# Side-chain replacements in a nanobody

The target was a light-independent protochlorophyllide reductase subunit B-like C-terminal domain-containing protein from a Gemmatimonadota bacterium.

Target sequence: MVTTGRDDAFTDDGQRTTEGAPAWSAAAQERLGRVPGFVRGMVKKIYADYARERGIAEITPAVMDTARAELGLEGM

Starting nanobody, numbered sequentially: EVQLVESGGGLVRAGGSLRLSCAASLRPFGGYLIIIGWFRQDPGKEREFVAAILASGSATSYPDSVKGRFTISKDNARNAVYLQMNNLKPEDTAVYYCAVLLIGPDGRLEKQYWGQGTQVTVSS

In silico complex, binder last:
């Protein structure tokens, strides 16, 4: 099945819809699955919160890379 | 290089409180998610996860056994991570270890650093 990258679940301007769980691409889920189990929930929450705060509807490996760079630099 | 020094352990009666400290000297690690955590080890048992915090301070995680009683926090100005332990029970008796975990781009735990441990003893 070929995904066109088009998402029928479009977000409007979102101010009345304050919370939505972002989607995780298959590749992002695979990457998350490699995180050690005892902190995987925390790491998942980190990326989900990052995406929510920035209006990102889908967490992809590229989103995860960007978040890690930003959070890593700030965490130093 | 990462240097971890735990302190704050001791003997306390059941129902009491202790605050553990971990002096964590960290260098920038580009490309990693950096997690700081506490683990404990009972005599004769495997190490048990107790608490974790993202190095940015924005997220925490706890197992059910300590949730509501233990709080991990981070003070960036002091380069310190704390574990506040309230309502302590005899089963909390263990050596407590501070750890720094580096999660790489592919999600794997690539590096881990451990302190030497601090003893916590809870008498009934």
């Amino acid at each position: 099945m070929v995904t066109t990258g088009r998402d029928d679940a479009f977000t409007d301007d979102g101010q009345r819809t304050t919370e939505g769980a972002p989607a995780w691409s298959a590749a992002a889920q695979e990457r998350l699955g490699r995180v050690p189990g005892f902190v995987r929930g925390m790491v998942k929450k980190i990326y989900a919160d990052y995406a929510r705060e920035r209006g990102i509807a889908e967490i992809t490996p590229a989103v995860m890379d960007t978040a890690r760079a930003e959070l890593g630099l700030e965490g130093m | 290089e990462v240097q971890l020094v735990e302190s704050g352990g001791g003997l306390v009666r059941a129902g009491g409180s202790l605050r553990l400290s971990c002096a964590a000297s960290l260098r920038p690690f580009g490309g990693y998610l950096i997690i700081i955590g506490w683990f404990r080890q009972d005599p004769g048992k495997e190490r048990e996860f107790v608490a974790a915090i993202l190095a940015s301070g924005s997220a925490t995680s706890y197992p059910d056994s300590v949730k509501g009683r233990f709080t991990i926090s981070k003070d960036n100005a002091r380069n310190a991570v704390y574990l506040q332990m309230n309502n302590l029970k005899p089963e909390d008796t263990a050596v407590y270890y501070c750890a720094v975990l580096l999660i790489g781009p592919d999600g794997r735990l690539e590096k881990q650093y451990w302190g030497q441990g601090t003893q916590v003893t809870v008498s009934s």

All structures and binding outcomes here came from computational prediction, not measurement.

## Round 1: Ile35Val, Gly104Asn, Leu109Asp

Binder Ile35, in CDR1, rested against target Val39 and Met42. In CDR3, Gly104 grazed target Arg68 and Leu109 lay on target Pro36. The variant was a poorer predicted binder than the start. It had no reliable pose, perhaps because two hydrophobic contacts had been weakened.

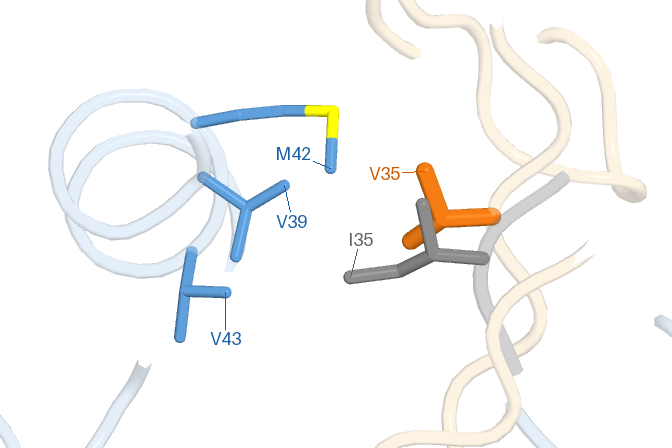
Ile35Val near target Val39 and Met42, with the old side chain gray, the new one orange and target residues blue. The close-ups each come from a single predicted structure, whose polar contacts are dashed; the discussion ignores those that don't recur across predictions.

## Round 2: Arg27Pro, Gly104Arg, Gly107Phe, Leu109Ile

CDR1's Arg27 brushed target Met76, Gly107 shared a backbone hydrogen bond with target Val35, and Gly104 and Leu109 sat as before. These replacements were expected to hurt. No dependable pose emerged; losing two glycines may have strained CDR3.

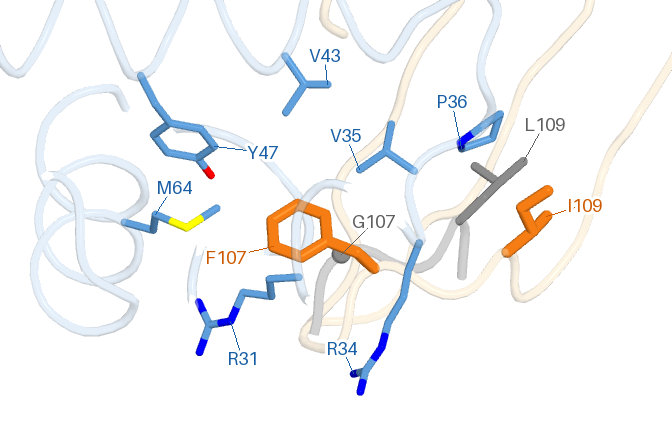
Gly107Phe and Leu109Ile with target Arg34, Val35, Pro36 and Tyr47.

## Round 3: Phe29Met, Ile35Trp

Binder Phe29 had no consistent target partner, while Ile35 met target Val39 and Met42. A poorer predicted binder resulted. Its placement was uncertain, but tryptophan was plausibly too bulky for that site.

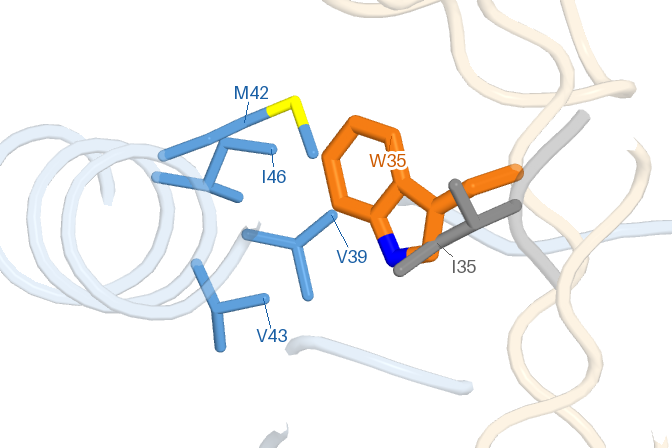
Ile35Trp beside target Val39 and Met42.

## Round 4: Phe29Arg, Tyr32Phe, Gly104Ser, Pro105Leu

Binder Phe29 lacked a stable contact, Tyr32 and Gly104 skimmed target Arg68, and Pro105 leaned on that arginine while its backbone hydrogen-bonded to target Arg31. The set was expected to hurt, so the start remained the running best. Without a trustworthy pose, contacts offered no explanation.

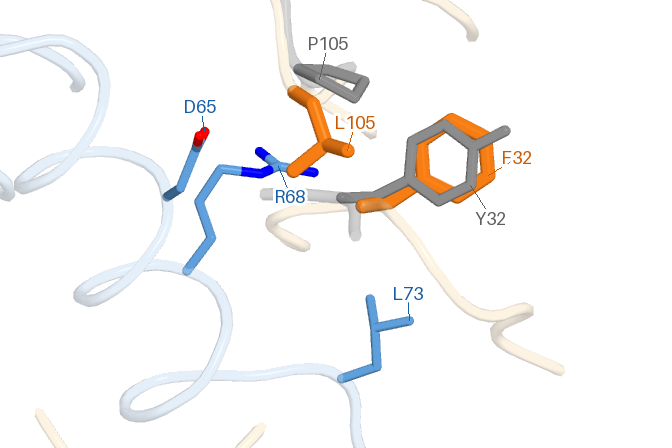
Pro105Leu and Tyr32Phe near target Asp65, Arg68 and Leu73.

## Round 5: Leu26Phe, Pro105Glu, Asp106Gly

CDR1's Leu26 had no regular partner. The backbones of Pro105 and Asp106 hydrogen-bonded to target Arg31 and Arg34, respectively. This better predicted binder became the running best.

Phe26 settled on target Gly75 and Met76, and binder Leu33 gained target Leu71. Added packing may have outweighed the loss of both hydrogen bonds and Glu105's proximity to the like-charged target Asp65.

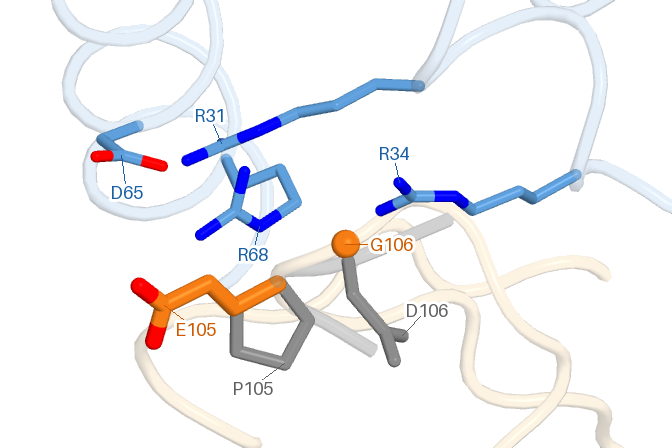
Pro105Glu and Asp106Gly among target Arg31, Arg34, Asp65 and Arg68.

## Round 6: Ile35Val, Gly104Lys

Binder Ile35 still lay against target Val39 and Met42, and Gly104 near target Arg68. The pair was expected to hurt badly. No credible pose formed. Valine may have underfilled its site, or lysine may have been repelled by the arginine.

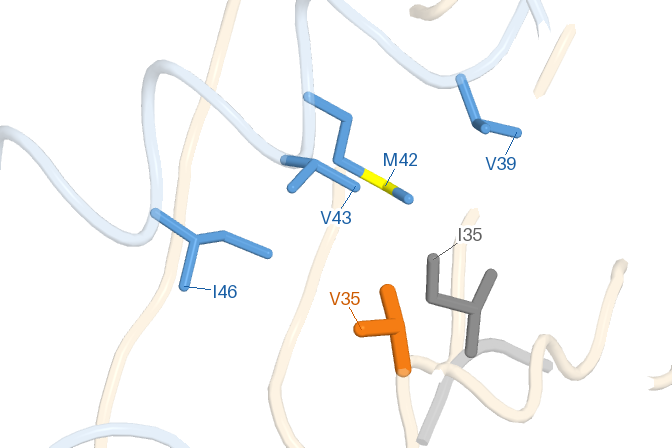
Ile35Val facing target Val39, Met42 and Ile46.

## Round 7: Pro28Arg, Gly106Ile

Binder Pro28 touched target Leu73 and Gly75, while Gly106 grazed target Arg31 and Arg34. The variant was a comparable predicted binder and was not kept. Arg28 hydrogen-bonded to the backbone of target Leu73 and Ile106 remained marginal, suggesting tolerant positions.

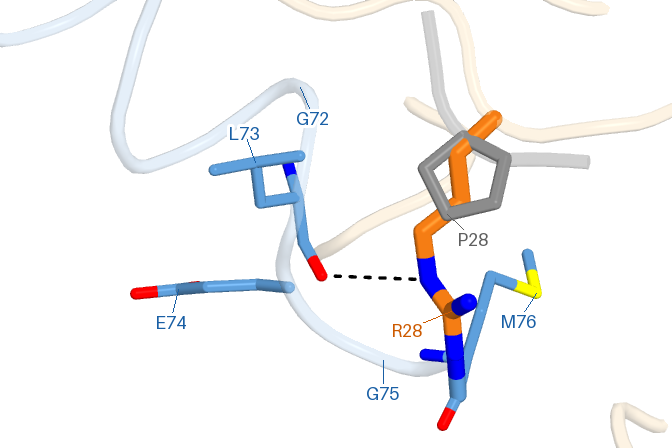
Pro28Arg alongside target Leu73 and Gly75.

## Round 8: Gly31Asp, Ser56Asn, Gly107Gln

Binder Gly31 and Gly107 made backbone hydrogen bonds to target Arg68 and Val35, respectively. CDR2's Ser56 bonded to the backbone of target Leu71. The replacements were expected to make little difference, and the running best stayed.

Asp31 retained the backbone bond, Asn56 bonded to target Glu74 instead, and Gln107 reached target Arg31, Tyr47 and Met64, hydrogen-bonding to the tyrosine. Lost packing elsewhere may have offset these additions.

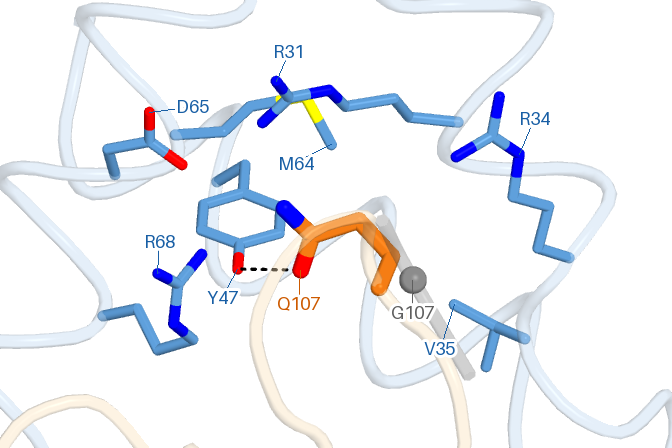
Gly107Gln amid target Arg31, Val35, Tyr47 and Met64.

## Round 9: Phe26Leu, Ile34Lys, Ser56Asn, Gly107Gln

Binder Phe26 covered target Gly75 and Met76, Ile34 rested on target Gly72, and Ser56 and Gly107 had their original backbone partners. Together the replacements were expected to help, and all were carried forward.

Leu26 made little contact, while Asn56 and Gln107 again bonded to target Glu74 and Tyr47. Binder Lys34 hydrogen-bonded to the backbones of target Gly72 and Met76. An amine suits exposed carbonyls beyond a helix end, making lysine a plausible, though not isolated, source of the gain.

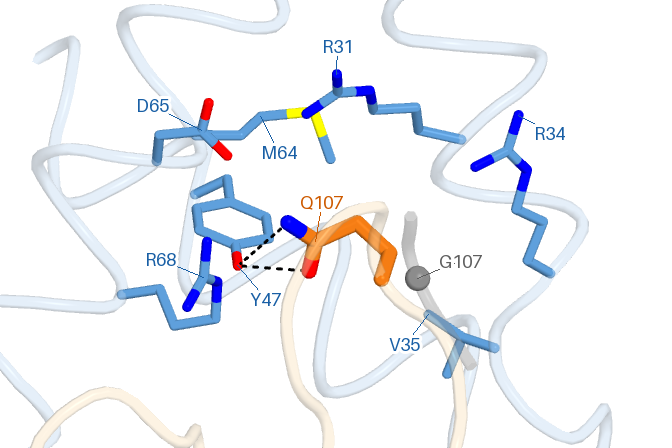
Gly107Gln with target Arg31, Tyr47 and Met64.

## Round 10: Asn56Ser, Glu105Pro, Gly106Asp

Binder Asn56 hydrogen-bonded to target Glu74, Glu105 brushed target Arg68, and Gly106's backbone bonded to target Arg34. Restoring the starting residues gave a much poorer predicted binder.

Pro105 and Asp106 made backbone bonds to those arginines, but Ser56 lost the bond to Glu74, and binder Ala59 left target Met42 and Ile46. CDR2 had apparently loosened.

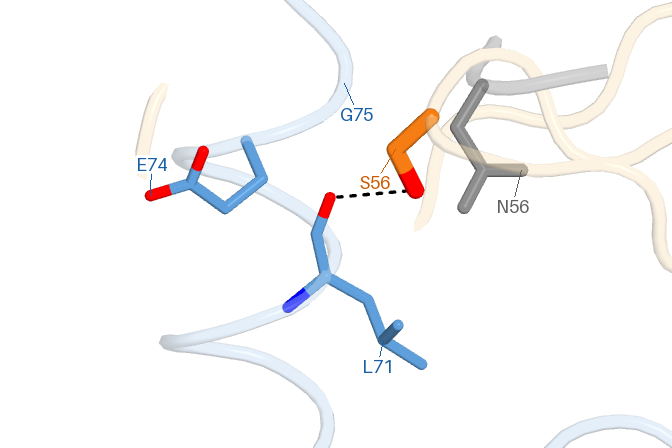
Asn56Ser near target Leu71 and Glu74.

## Round 11: Arg27Met, Gly30Thr, Ile35Trp

Binder Arg27 shared a backbone hydrogen bond with target Met76, Gly30 skimmed target Gly72, and Ile35 contacted target Val39 and Met42. These changes were expected to hurt greatly. The pose was unresolved, as with every smaller or larger substitute for Ile35, hinting at a close fit there.

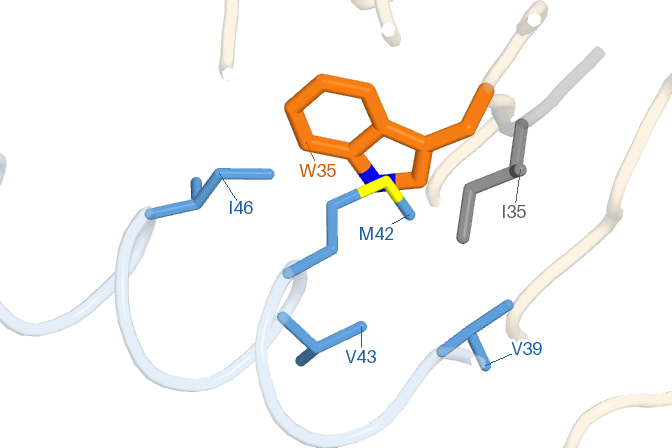
Ile35Trp among target Val39, Met42 and Val43.

## Round 12: Arg27Asn, Gly31Phe

The backbones of binder Arg27 and Gly31 bonded to target Met76 and Arg68, respectively. The outcome was a far poorer predicted binder.

Phe31 kept its bond and added packing on target Ala69 and Leu73. However, Asn27 lost contact and binder Lys34 lost its bond to Met76, so release of the target's tail probably outweighed the gain.

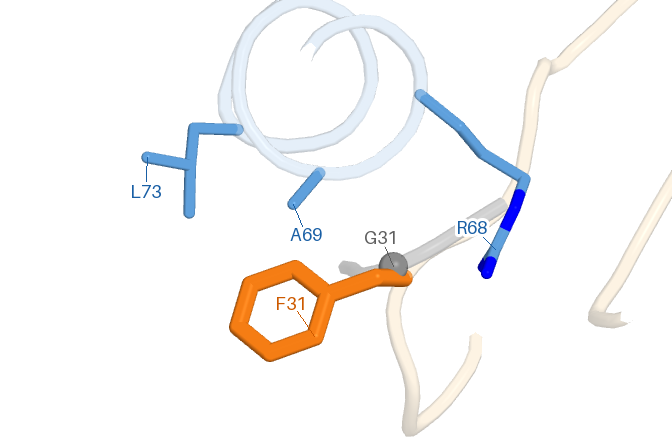
Gly31Phe beside target Arg68, Ala69 and Leu73.

## Round 13: Pro28Thr, Ser61Thr

Binder Pro28 no longer had a consistent partner, and CDR2's Ser61 lay on target Met42. This pair was expected to help and entered the running best.

Thr28 also lacked steady contact, whereas Thr61 touched both target Val39 and Met42. Its extra methyl group likely suited this hydrophobic patch, although an indirect effect of Thr28 remained possible.

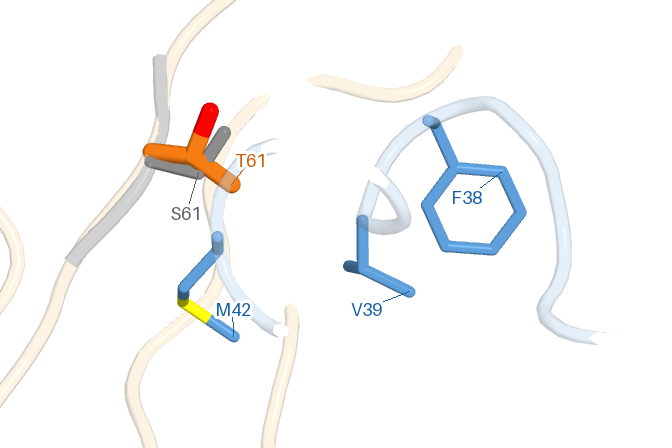
Ser61Thr next to target Phe38, Val39 and Met42.

## Round 14: Gly30Ser, Gly31Asp

Binder Gly30 grazed target Gly72, and Gly31 held target Arg68 through its backbone. The variant was a better predicted binder, so both replacements were retained.

Ser30 stayed peripheral. Asp31 preserved the backbone bond and added a salt bridge to Arg68, the likeliest benefit. That bridge was absent in round 8, so it seemed to depend on its surroundings.

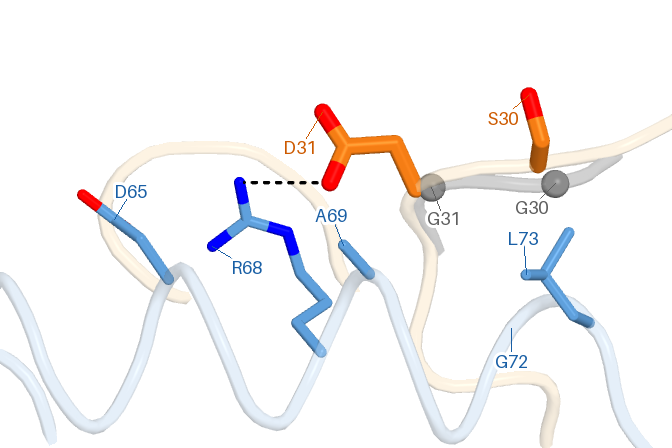
Gly31Asp and Gly30Ser near target Arg68, Gly72 and Leu73.

## Round 15: Arg27Val, Arg108Ala

Binder Arg27 now only brushed target Met76, while CDR3's Arg108 lay against target Arg34 despite their like charges. The replacements were expected to hurt severely and were dropped.

Val27 had no stable partner, and Ala108 scarcely reached Arg34. Arginines can stack, so lost packing may have outweighed relief from repulsion. Alternatively Arg27 mattered, since every variant replacing it fared worse.

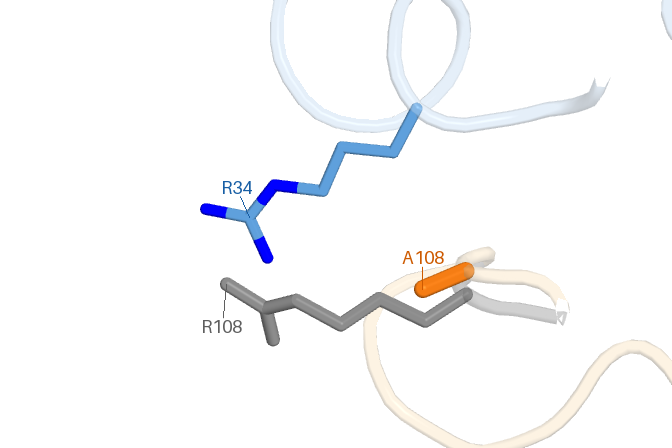
Arg108Ala opposite target Arg34.

## Round 16: Leu54Trp, Asn56Arg, Thr60Asp, Gly104Glu

In CDR2, Leu54 met target Ile46, Asn56 bonded to target Glu74, and Thr60 skimmed target Met42. Gly104 sat near target Arg68. A much poorer predicted binder emerged.

Trp54 added target Leu71, Arg56 bonded to the backbone of target Gly72 instead, and Asp60 and Glu104 stayed marginal. Binder Asp31 lost its salt bridge, and Leu33 left target Arg68 and Leu71, suggesting that the added bulk displaced CDR1.

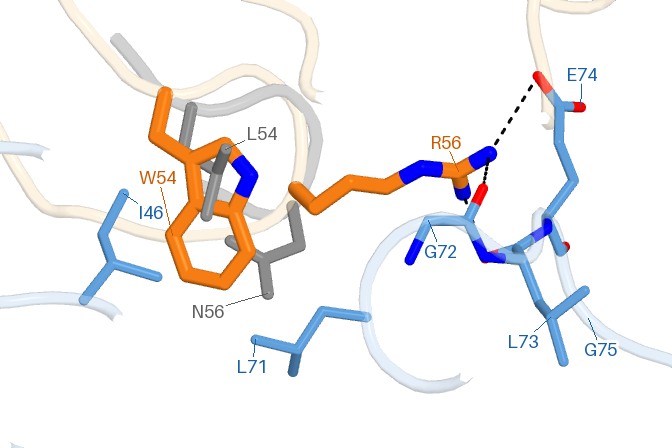
Asn56Arg and Leu54Trp with target Ile46, Leu71, Gly72 and Glu74.

## Round 17: Ser30Ala, Tyr32Lys, Thr61Ser, Leu101Ile

Binder Ser30 and Tyr32 lightly touched the target around Gly72, Thr61 contacted target Val39 and Met42, and CDR3's Leu101 lay on target Phe38. The combination was expected to hurt considerably.

Ala30 and Lys32 remained peripheral and Ile101 kept Phe38, but Ser61 lost Val39. That loss may have contributed, as may placing lysine near target Arg68.

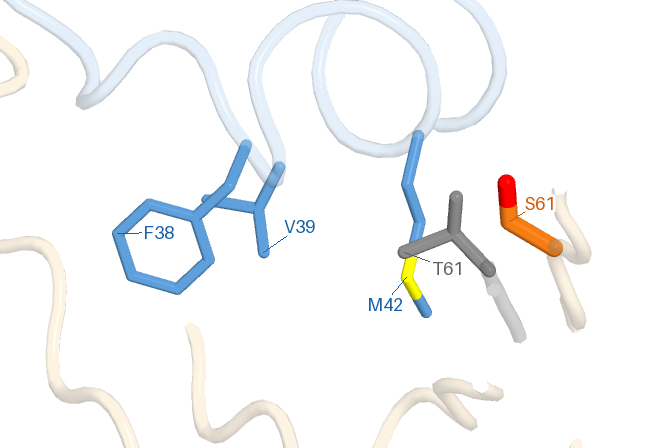
Thr61Ser by target Val39 and Met42.

## What the predictions favored

The round 14 design was the overall best, a far better predicted binder than the start, with a confidently modelled interface.

Final sequence: EVQLVESGGGLVRAGGSLRLSCAASLRTFSDYLKIIGWFRQDPGKEREFVAAILANGSATTYPDSVKGRFTISKDNARNAVYLQMNNLKPEDTAVYYCAVLLIGEGQRLEKQYWGQGTQVTVSS

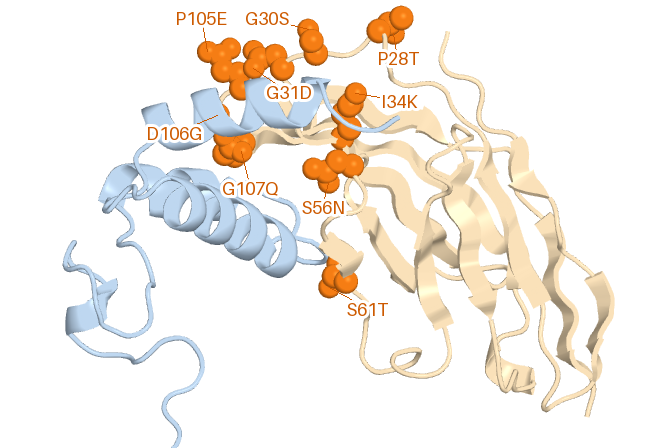
The final complex, with the target pale blue, the binder pale orange and side chains differing from the start as orange spheres.

The predictions favored close hydrophobic packing at the center. Binder Phe39, Phe49 and Leu101 met target Phe38; binder Ile35 and Thr61 covered target Val39 and Met42; binder Leu54 and Ala59 met target Ile46; and binder Leu33 touched target Val43, Tyr47 and Leu71.

Around this core they favored matched polar side chains: an acid at binder position 31 for target Arg68, lysine at 34 for the target's C-terminal backbone, and amides at 56 and 107 for target Glu74 and Tyr47.

They disfavored variants that resized binder Ile35, enlarged Leu54, replaced Arg27 or Gly104, or shortened Arg108. Because replacements always came in groups, these preferences remained inferences, but extra contacts that came with a looser hold on target Arg68 or Met76 were a trade to avoid.